Q: The target is an archaeal UPF0033 domain-containing protein, with this sequence: MSESISEDGIISLDLVGFYCPIPIHETRRLLDKSEVGTIVKVICDDPETKHDMPALCNRLNVEIIKFEEKIGEFIYTIRK

The starting minibinder is: SAYLRRQFRDFLEIALAAAERVYKSEEDMIRRGKRDIEILFPEASPREMAEMKEELTRRAREFWRELARRQ

Co-folded model of the target and the binder:
């Protein structure tokens, strides 16, 4: 798994190949340390994240501003 | 460290909340959970690593014992 920052300040978190509870734990860790207004893009291939990611964001009172489903991948764009 | 202990506690809370849905058995939870701890906390000392794995094992046994009791 890896974390990177794009030239537009979006933090990407690549969680392909990891299953619950890792994707949720790592997403929460990143959001907790991020400043308000930060845009985070989380890339997963665990289908459990379709349940768990919205639940996490609701608990943290943050918004999933975009969800994309591609072949075998789930991409969550989250605003802290 | 305090940061490590907090991060592990958060991990364990997430794992236990999802346990019935995610794991096939107590053995599955312990095996996968120990591997996940190694992945998430590579900076842990050998003592810290052992303590986290022991705690995971204890909590998994308690969860699955409690689940079996409700059946």
């Amino acid at each position: 798994m890896s974390e990177s920052i794009s030239e537009d300040g979006i933090i990407s978190l690549d969680l392909v190949g990891f299953y619950c509870p890792i994707p949720i734990h790592e997403t929460r860790r990143l959001l907790d340390k991020s400043e308000v207004g930060t845009i985070v893009k989380v890339i997963c291939d665990d289908p459990e994240t379709k349940h768990d990611m919205p639940a996490l964001c609701n608990r943290l009172n943050v918004e999933i501003i975009k969800f994309e489903e591609k072949i075998g991948e789930f991409i969550y764009t989250i605003r802290k | 460290s305090a940061y490590l202990r907090r991060q592990f506690r958060d991990f364990l809370e997430i794992a236990l909340a999802a346990a019935e849905r995610v794991y096939k058995s107590e053995e599955d939870m312990i095996r996968r959970g120990k591997r996940d701890i190694e992945i998430l906390f590579p900076e842990a000392s050998p003592r810290e690593m052992a303590e986290m794995k022991e705690e995971l094992t204890r909590r998994a046994r308690e969860f699955w014992r409690e689940l079996a009791r409700r059946q």

A: All structures and binding outcomes here come from computation, not measurement.

Q: What does Ile14His do in the binder's first helix?

A: Ile14 rests against the target's Pro21, Ile24 and His25. The variant is far less likely to bind, by the model, so the starting design remains the reference. No reliable bound arrangement emerges, probably because a polar ring suits this largely nonpolar patch poorly.

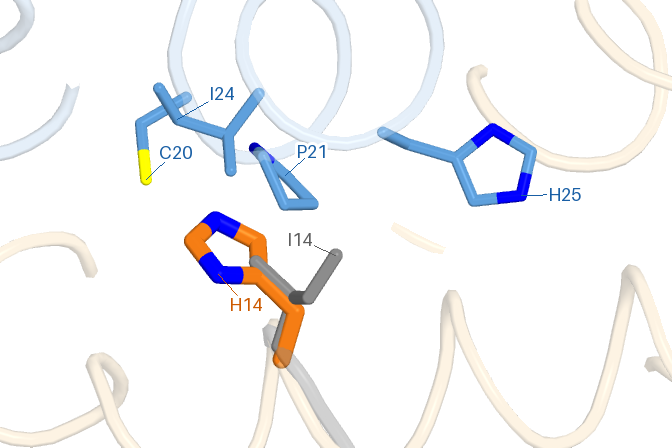
Ile14His is overlaid on the reference pose, with the old side chain gray, the new one orange, and target Cys20, Pro21, Ile24 and His25 blue. The close-ups each come from a single predicted structure, whose polar contacts are dashed; the text follows the consensus of the predictions, so the two can differ.

Q: What about Gln7Glu with Asp10Trp, in the same helix?

A: Gln7 makes a backbone hydrogen bond with the target's His25, and Asp10 lies near its like-charged Asp32. The pair is predicted to strengthen binding greatly, and this variant becomes the reference.

Glu7 keeps the hydrogen bond and forms salt bridges with target Arg28 and Arg29, though it too lies near Asp32. Trp10 lies against target Arg28, Arg59 and Leu60. Binder Glu13 now pairs with Arg59, and binder Arg6 with Asp32 despite approaching Arg28, while binder Ile39 leaves target Phe18. Better charge matching and added burial plausibly both help, but their shares cannot be separated here.

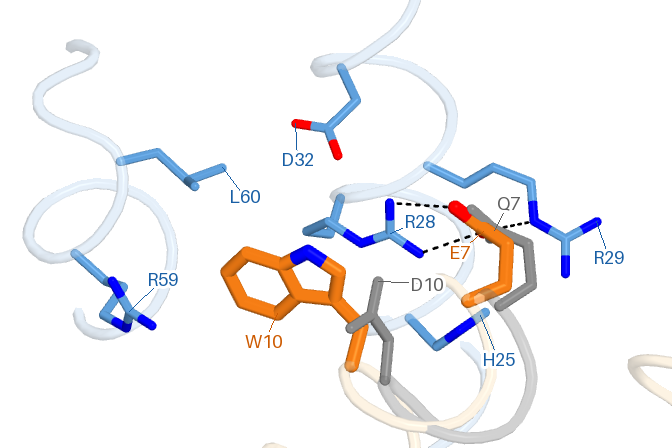
Gln7Glu and Asp10Trp appear with target His25, Arg28, Arg29, Asp32, Arg59 and Leu60.

Q: And Phe8Leu and Arg9Gln in the first helix, with Arg35Glu in the second?

A: None of the original residues has a lasting contact with the target. The variant outperforms the reference in silico, and all three substitutions carry forward. The new residues make no lasting contacts either, so the interface does not explain the gain.

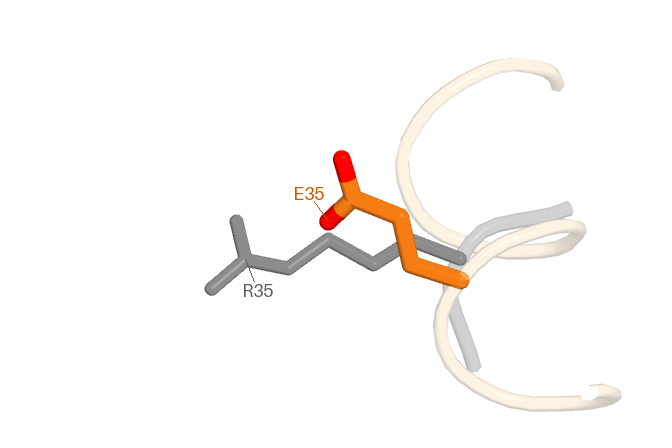
Arg35Glu is shown, with no target residue near enough to draw.

Q: How do Phe11Asn and Phe41His fare together?

A: Phe11, in the first helix, touches target Pro21 and His25, and Phe41 meets the same histidine from a loop. This variant is expected to be a much weaker binder and is dropped. The model cannot place it with confidence. Losing nonpolar cover around His25 is a likely cause, though neither substitution is tested alone.

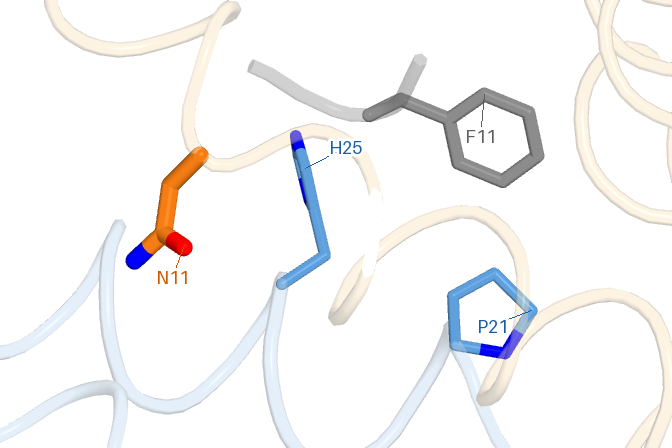
Phe11Asn is overlaid on the reference pose beside target Pro21 and His25.

Q: What happens with Val22His, at the end of the first helix?

A: Val22 sits against the target's Cys20. The substitution is predicted to weaken binding, so valine stays. His22 still touches Cys20 and adds hydrogen bonds to its backbone and to target Glu48. Those bonds may not repay the cost of stripping water from a polar ring.

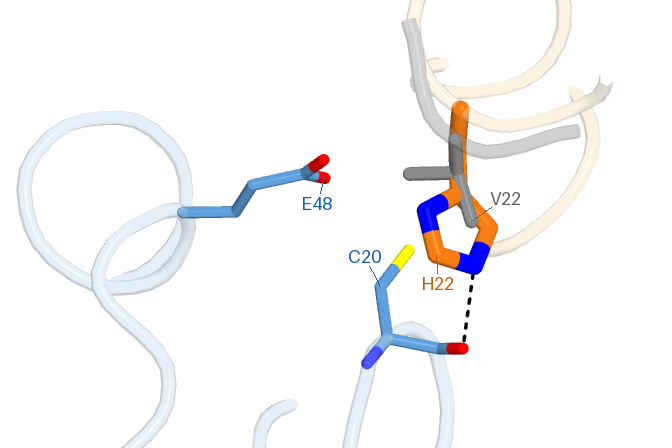
Val22His is drawn with target Cys20 and Glu48.

Q: Suppose the first helix takes Glu7Gln, Ala18Gln and Val22Glu?

A: In the reference, Glu7 bonds with target His25 and Arg28, Ala18 grazes target Cys20 and Asp52, and Val22 contacts Cys20. By the model, binding becomes far less likely, and the reference stands. No dependable pose is found. Gln7 cannot form a salt bridge, and the other substitutions put polar groups near Cys20, with Glu22 possibly repelled by target Glu48. Any of these could contribute.

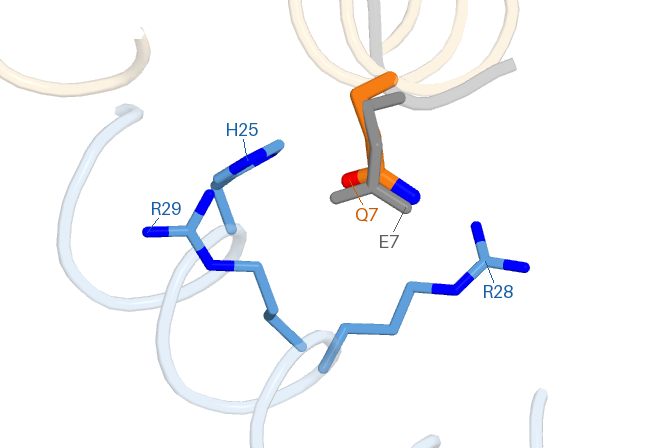
Glu7Gln is shown with target His25, Arg28 and Arg29.

Q: What does Tyr23Trp do in the loop after that helix?

A: Tyr23 only brushes the target's Pro21. Predicted binding is essentially unchanged, and the reference keeps tyrosine. Trp23 makes fuller contact with Pro21, which suggests that extra surface here is worth little.

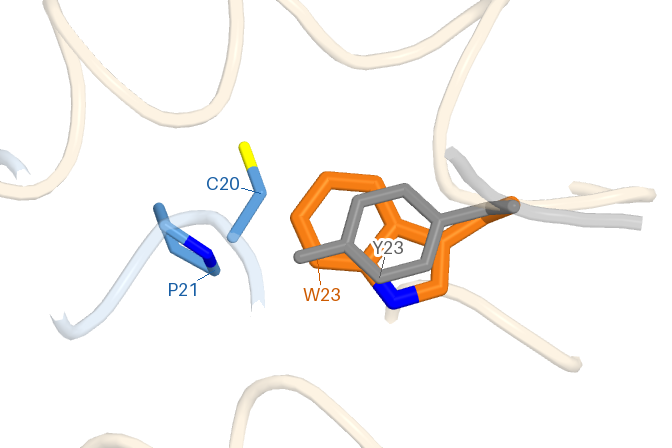
Tyr23Trp appears beside target Cys20 and Pro21.

Q: And Trp10His combined with Tyr23Leu?

A: Trp10 spans target Arg28, Arg59 and Leu60, while Tyr23 skims target Pro21. The variant underperforms badly in silico and is set aside. His10 reaches only Arg28, and Leu23 holds no stable contact. Binder Glu13 loses its bridge to Arg59, and binder Arg21 loses target His51. New contacts from binder Val22 and Ile39 to target Glu48 and Phe18, respectively, apparently do not compensate. The smaller ring at position 10 is a plausible cause, but Leu23 may share the blame.

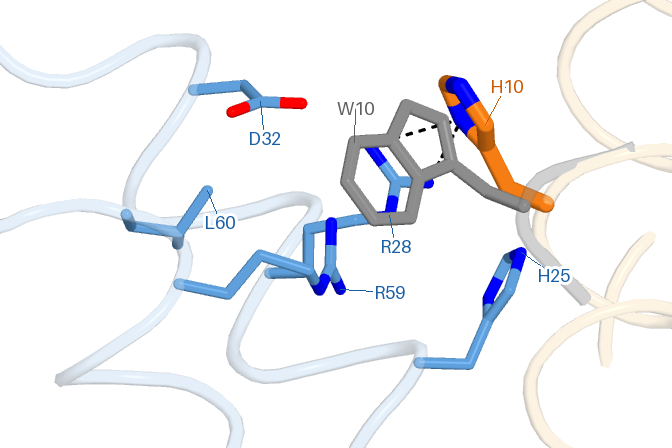
Trp10His is drawn with target His25, Arg28, Asp32, Arg59 and Leu60.

Q: What comes of Glu13Asp with Ala15Gly, both in the first helix?

A: Glu13 forms a salt bridge with the target's Arg59, and Ala15 nestles against its Pro21. Together the substitutions are predicted to destabilize the complex, and neither is kept. Asp13 preserves the bridge, but Gly15 hardly reaches Pro21. Glycine may cost both packing and helix stability, although the shorter acid could matter too.

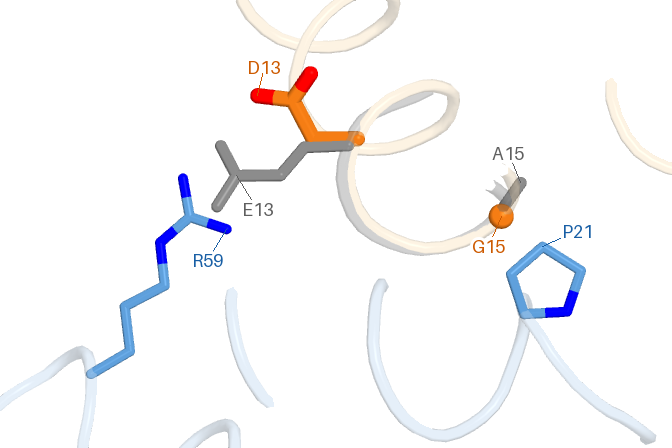
Glu13Asp and Ala15Gly appear with target Pro21 and Arg59.

Q: How about Glu7Asp, Ala18His and Phe41Asp?

A: Glu7 engages target His25 and Arg28, Ala18 lies at the edge of target Cys20 and Asp52, and Phe41 leans on His25. A much weaker binder is expected, so the reference is unchanged.

Asp7 retains only faint contact with target His25 and Arg29, and Asp41 disengages. His18 meets Cys20 and hydrogen-bonds to Asp52. Binder Trp10 trades target Leu60 for His25 and Leu56, and binder Arg21 loses target His51. The lost salt bridge and aromatic contact may outweigh the gains, but no single substitution is isolated.

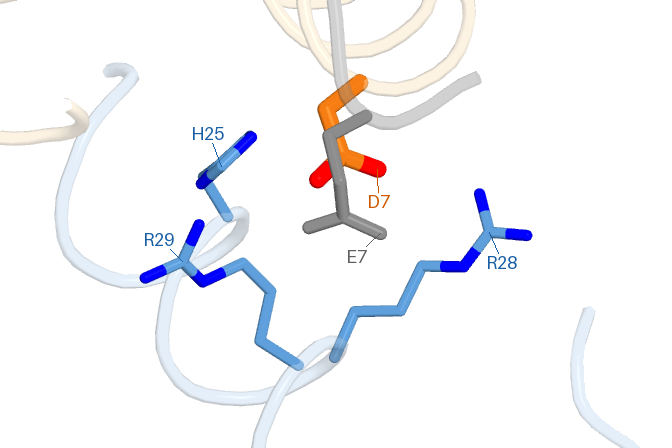
Glu7Asp is shown beside target His25, Arg28 and Arg29.

Q: What does Phe11Trp do alone?

A: Phe11 covers the target's Pro21 and His25. Tryptophan is predicted to weaken binding sharply and is not adopted. It touches the same residues, but binder Trp10 loses target Leu60 and binder Arg21 loses target His51. The bulkier ring may shift the helix enough to loosen contacts on either side.

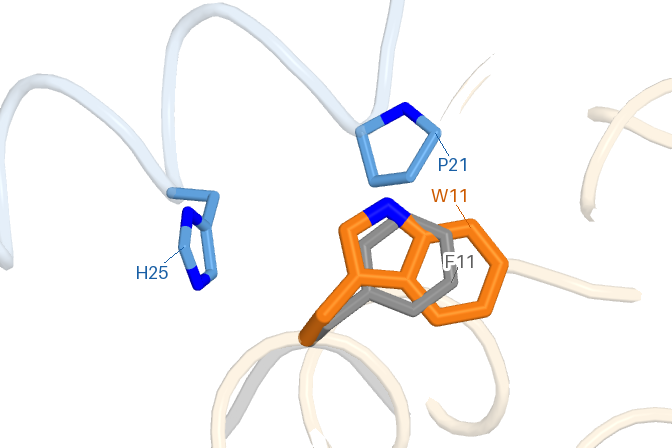
Phe11Trp is drawn with target Pro21 and His25.

Q: And Trp10Leu?

A: Trp10 lies across target Arg28, Arg59 and Leu60. In silico, the variant underperforms the reference, so tryptophan stays. Leu10 keeps only Arg28. The bridge from binder Glu13 to Arg59 disappears, as does the hydrogen bond from binder Arg21 to target His51. Hydrophobicity alone seems insufficient, and the site probably needs the breadth of tryptophan's ring.

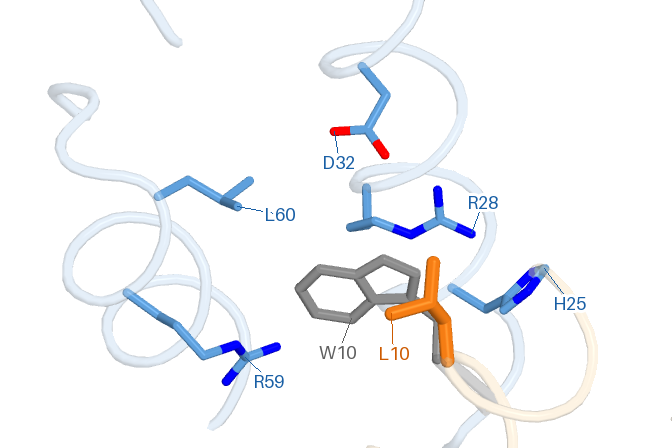
Trp10Leu appears with target His25, Arg28, Asp32, Arg59 and Leu60.

Q: What is the effect of Ala15Asp?

A: Ala15 sets its methyl group against the target's Pro21. The substitution is predicted to destabilize the complex severely and is discarded. Asp15 still meets Pro21, but binder Trp10 loses target Leu60 and binder Phe41 loses target His25. A charge pressed against proline's nonpolar ring is probably costly and may disturb the surrounding fit.

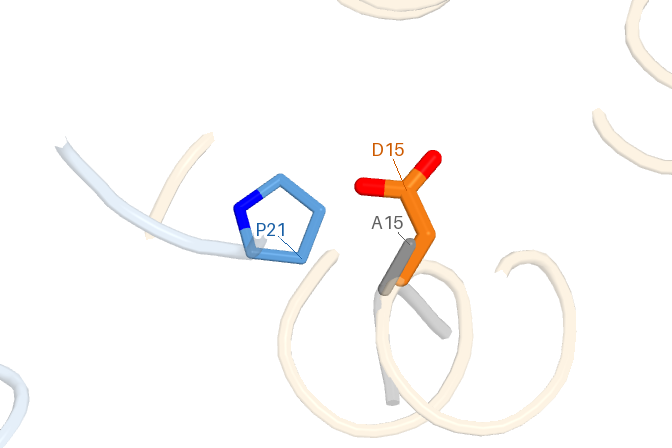
Ala15Asp is shown next to target Pro21.

Q: What about Trp10Asp, Glu35Arg and Met49Arg?

A: Trp10 contacts target Arg28, Arg59 and Leu60, whereas Glu35 and the third helix's Met49 have no consistent target partner. The model makes this variant far less likely to bind, and the reference holds. Asp10 touches only target His25, and neither new arginine engages. Binder Glu13, Leu40 and Phe41 lose their respective links to target Arg59, Arg29 and His25. Removing the large ring fits the other losses at position 10, though the added positive charges may also count.

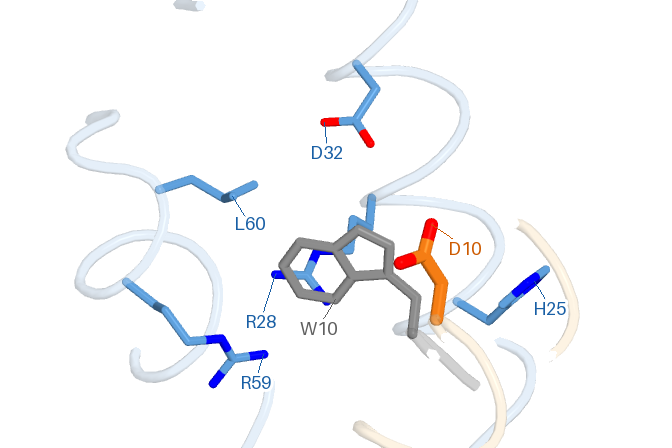
Trp10Asp is drawn with target His25, Arg28, Asp32, Arg59 and Leu60.

Q: How does a variant with Leu8Phe, Ala18Met and Lys24Arg do?

A: Ala18 makes only glancing contact with target Cys20 and Asp52, while Leu8 and the loop residue Lys24 make none that lasts. This combination is expected to be a weaker binder and is not kept. Met18 fits against target Cys20, Pro21, Ile24 and Asp52, and Phe8 and Arg24 stay unengaged. These contacts do not account for the decline.

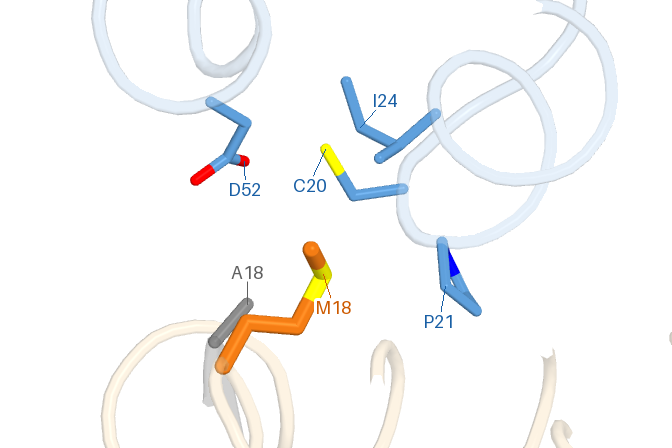
Ala18Met appears with target Cys20, Pro21, Ile24 and Asp52.

Q: And Ala18Met by itself?

A: Again, Ala18 scarcely reaches target Cys20 and Asp52. Alone, the substitution is predicted to strengthen binding, and the variant becomes the reference. Met18 contacts target Cys20, Pro21, Ile24 and Asp52, probably filling space that alanine leaves empty. Binder Ile14 exchanges target Pro21 for Arg28, and binder Val22 gains target Glu48. The previous variant's decline therefore seems to come from Leu8Phe, Lys24Arg or both.

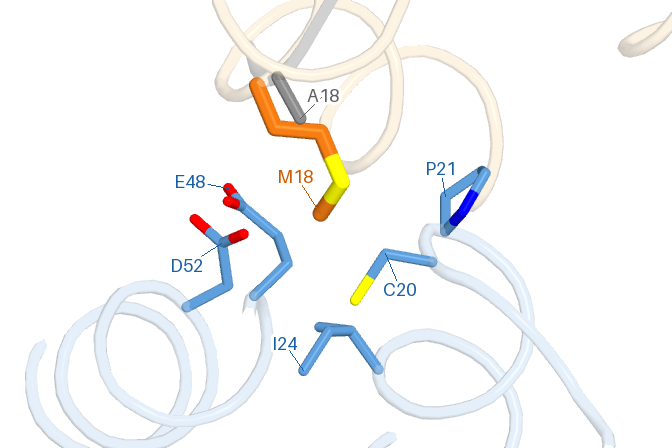
Ala18Met is shown with target Cys20, Pro21, Ile24, Glu48 and Asp52.

Q: Which design is best overall?

A: It is this reference, carrying Gln7Glu, Phe8Leu, Arg9Gln, Asp10Trp, Ala18Met and Arg35Glu. It has a confidently modelled interface and is expected to be a much stronger binder than the starting design. Its sequence is: SAYLRRELQWFLEIALAMAERVYKSEEDMIRRGKEDIEILFPEASPREMAEMKEELTRRAREFWRELARRQ

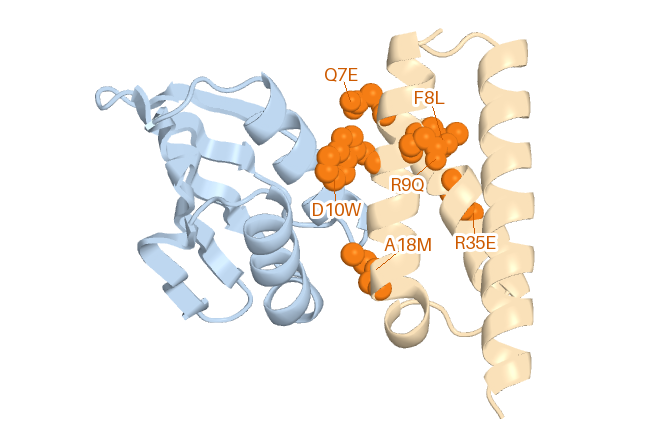
The whole final complex shows the target in pale blue and the binder in pale orange, with side chains that differ from the start as orange spheres.

Q: What does this target want from a binder?

A: The predictions favor a helix that lays well-fitted nonpolar side chains over the target's Cys20, Pro21, Ile24 and His25. On the binder, that means phenylalanine at 11, isoleucine at 14, a small alanine at 15 and a long, flexible methionine at 18, with valine preferred at 22. Binder Asp36, Ile39, Leu40 and Phe41 extend the interface around target Ile22 and His25.

At the target's Arg28, Arg29 and Arg59, the predictions favor a broad tryptophan at binder position 10, flanked by glutamates at 7 and 13. Binder Arg6 pairs with target Asp32, and binder Arg21 with target Glu48 and Asp52, though neither arginine is varied. Leu8, Gln9 and Glu35 help the binder as a group, without lasting target contacts.

The predictions argue against polar or charged groups on the nonpolar patch, a smaller residue at 10 or a larger ring at 11. They also caution that an added hydrogen bond or contact does not by itself improve a design.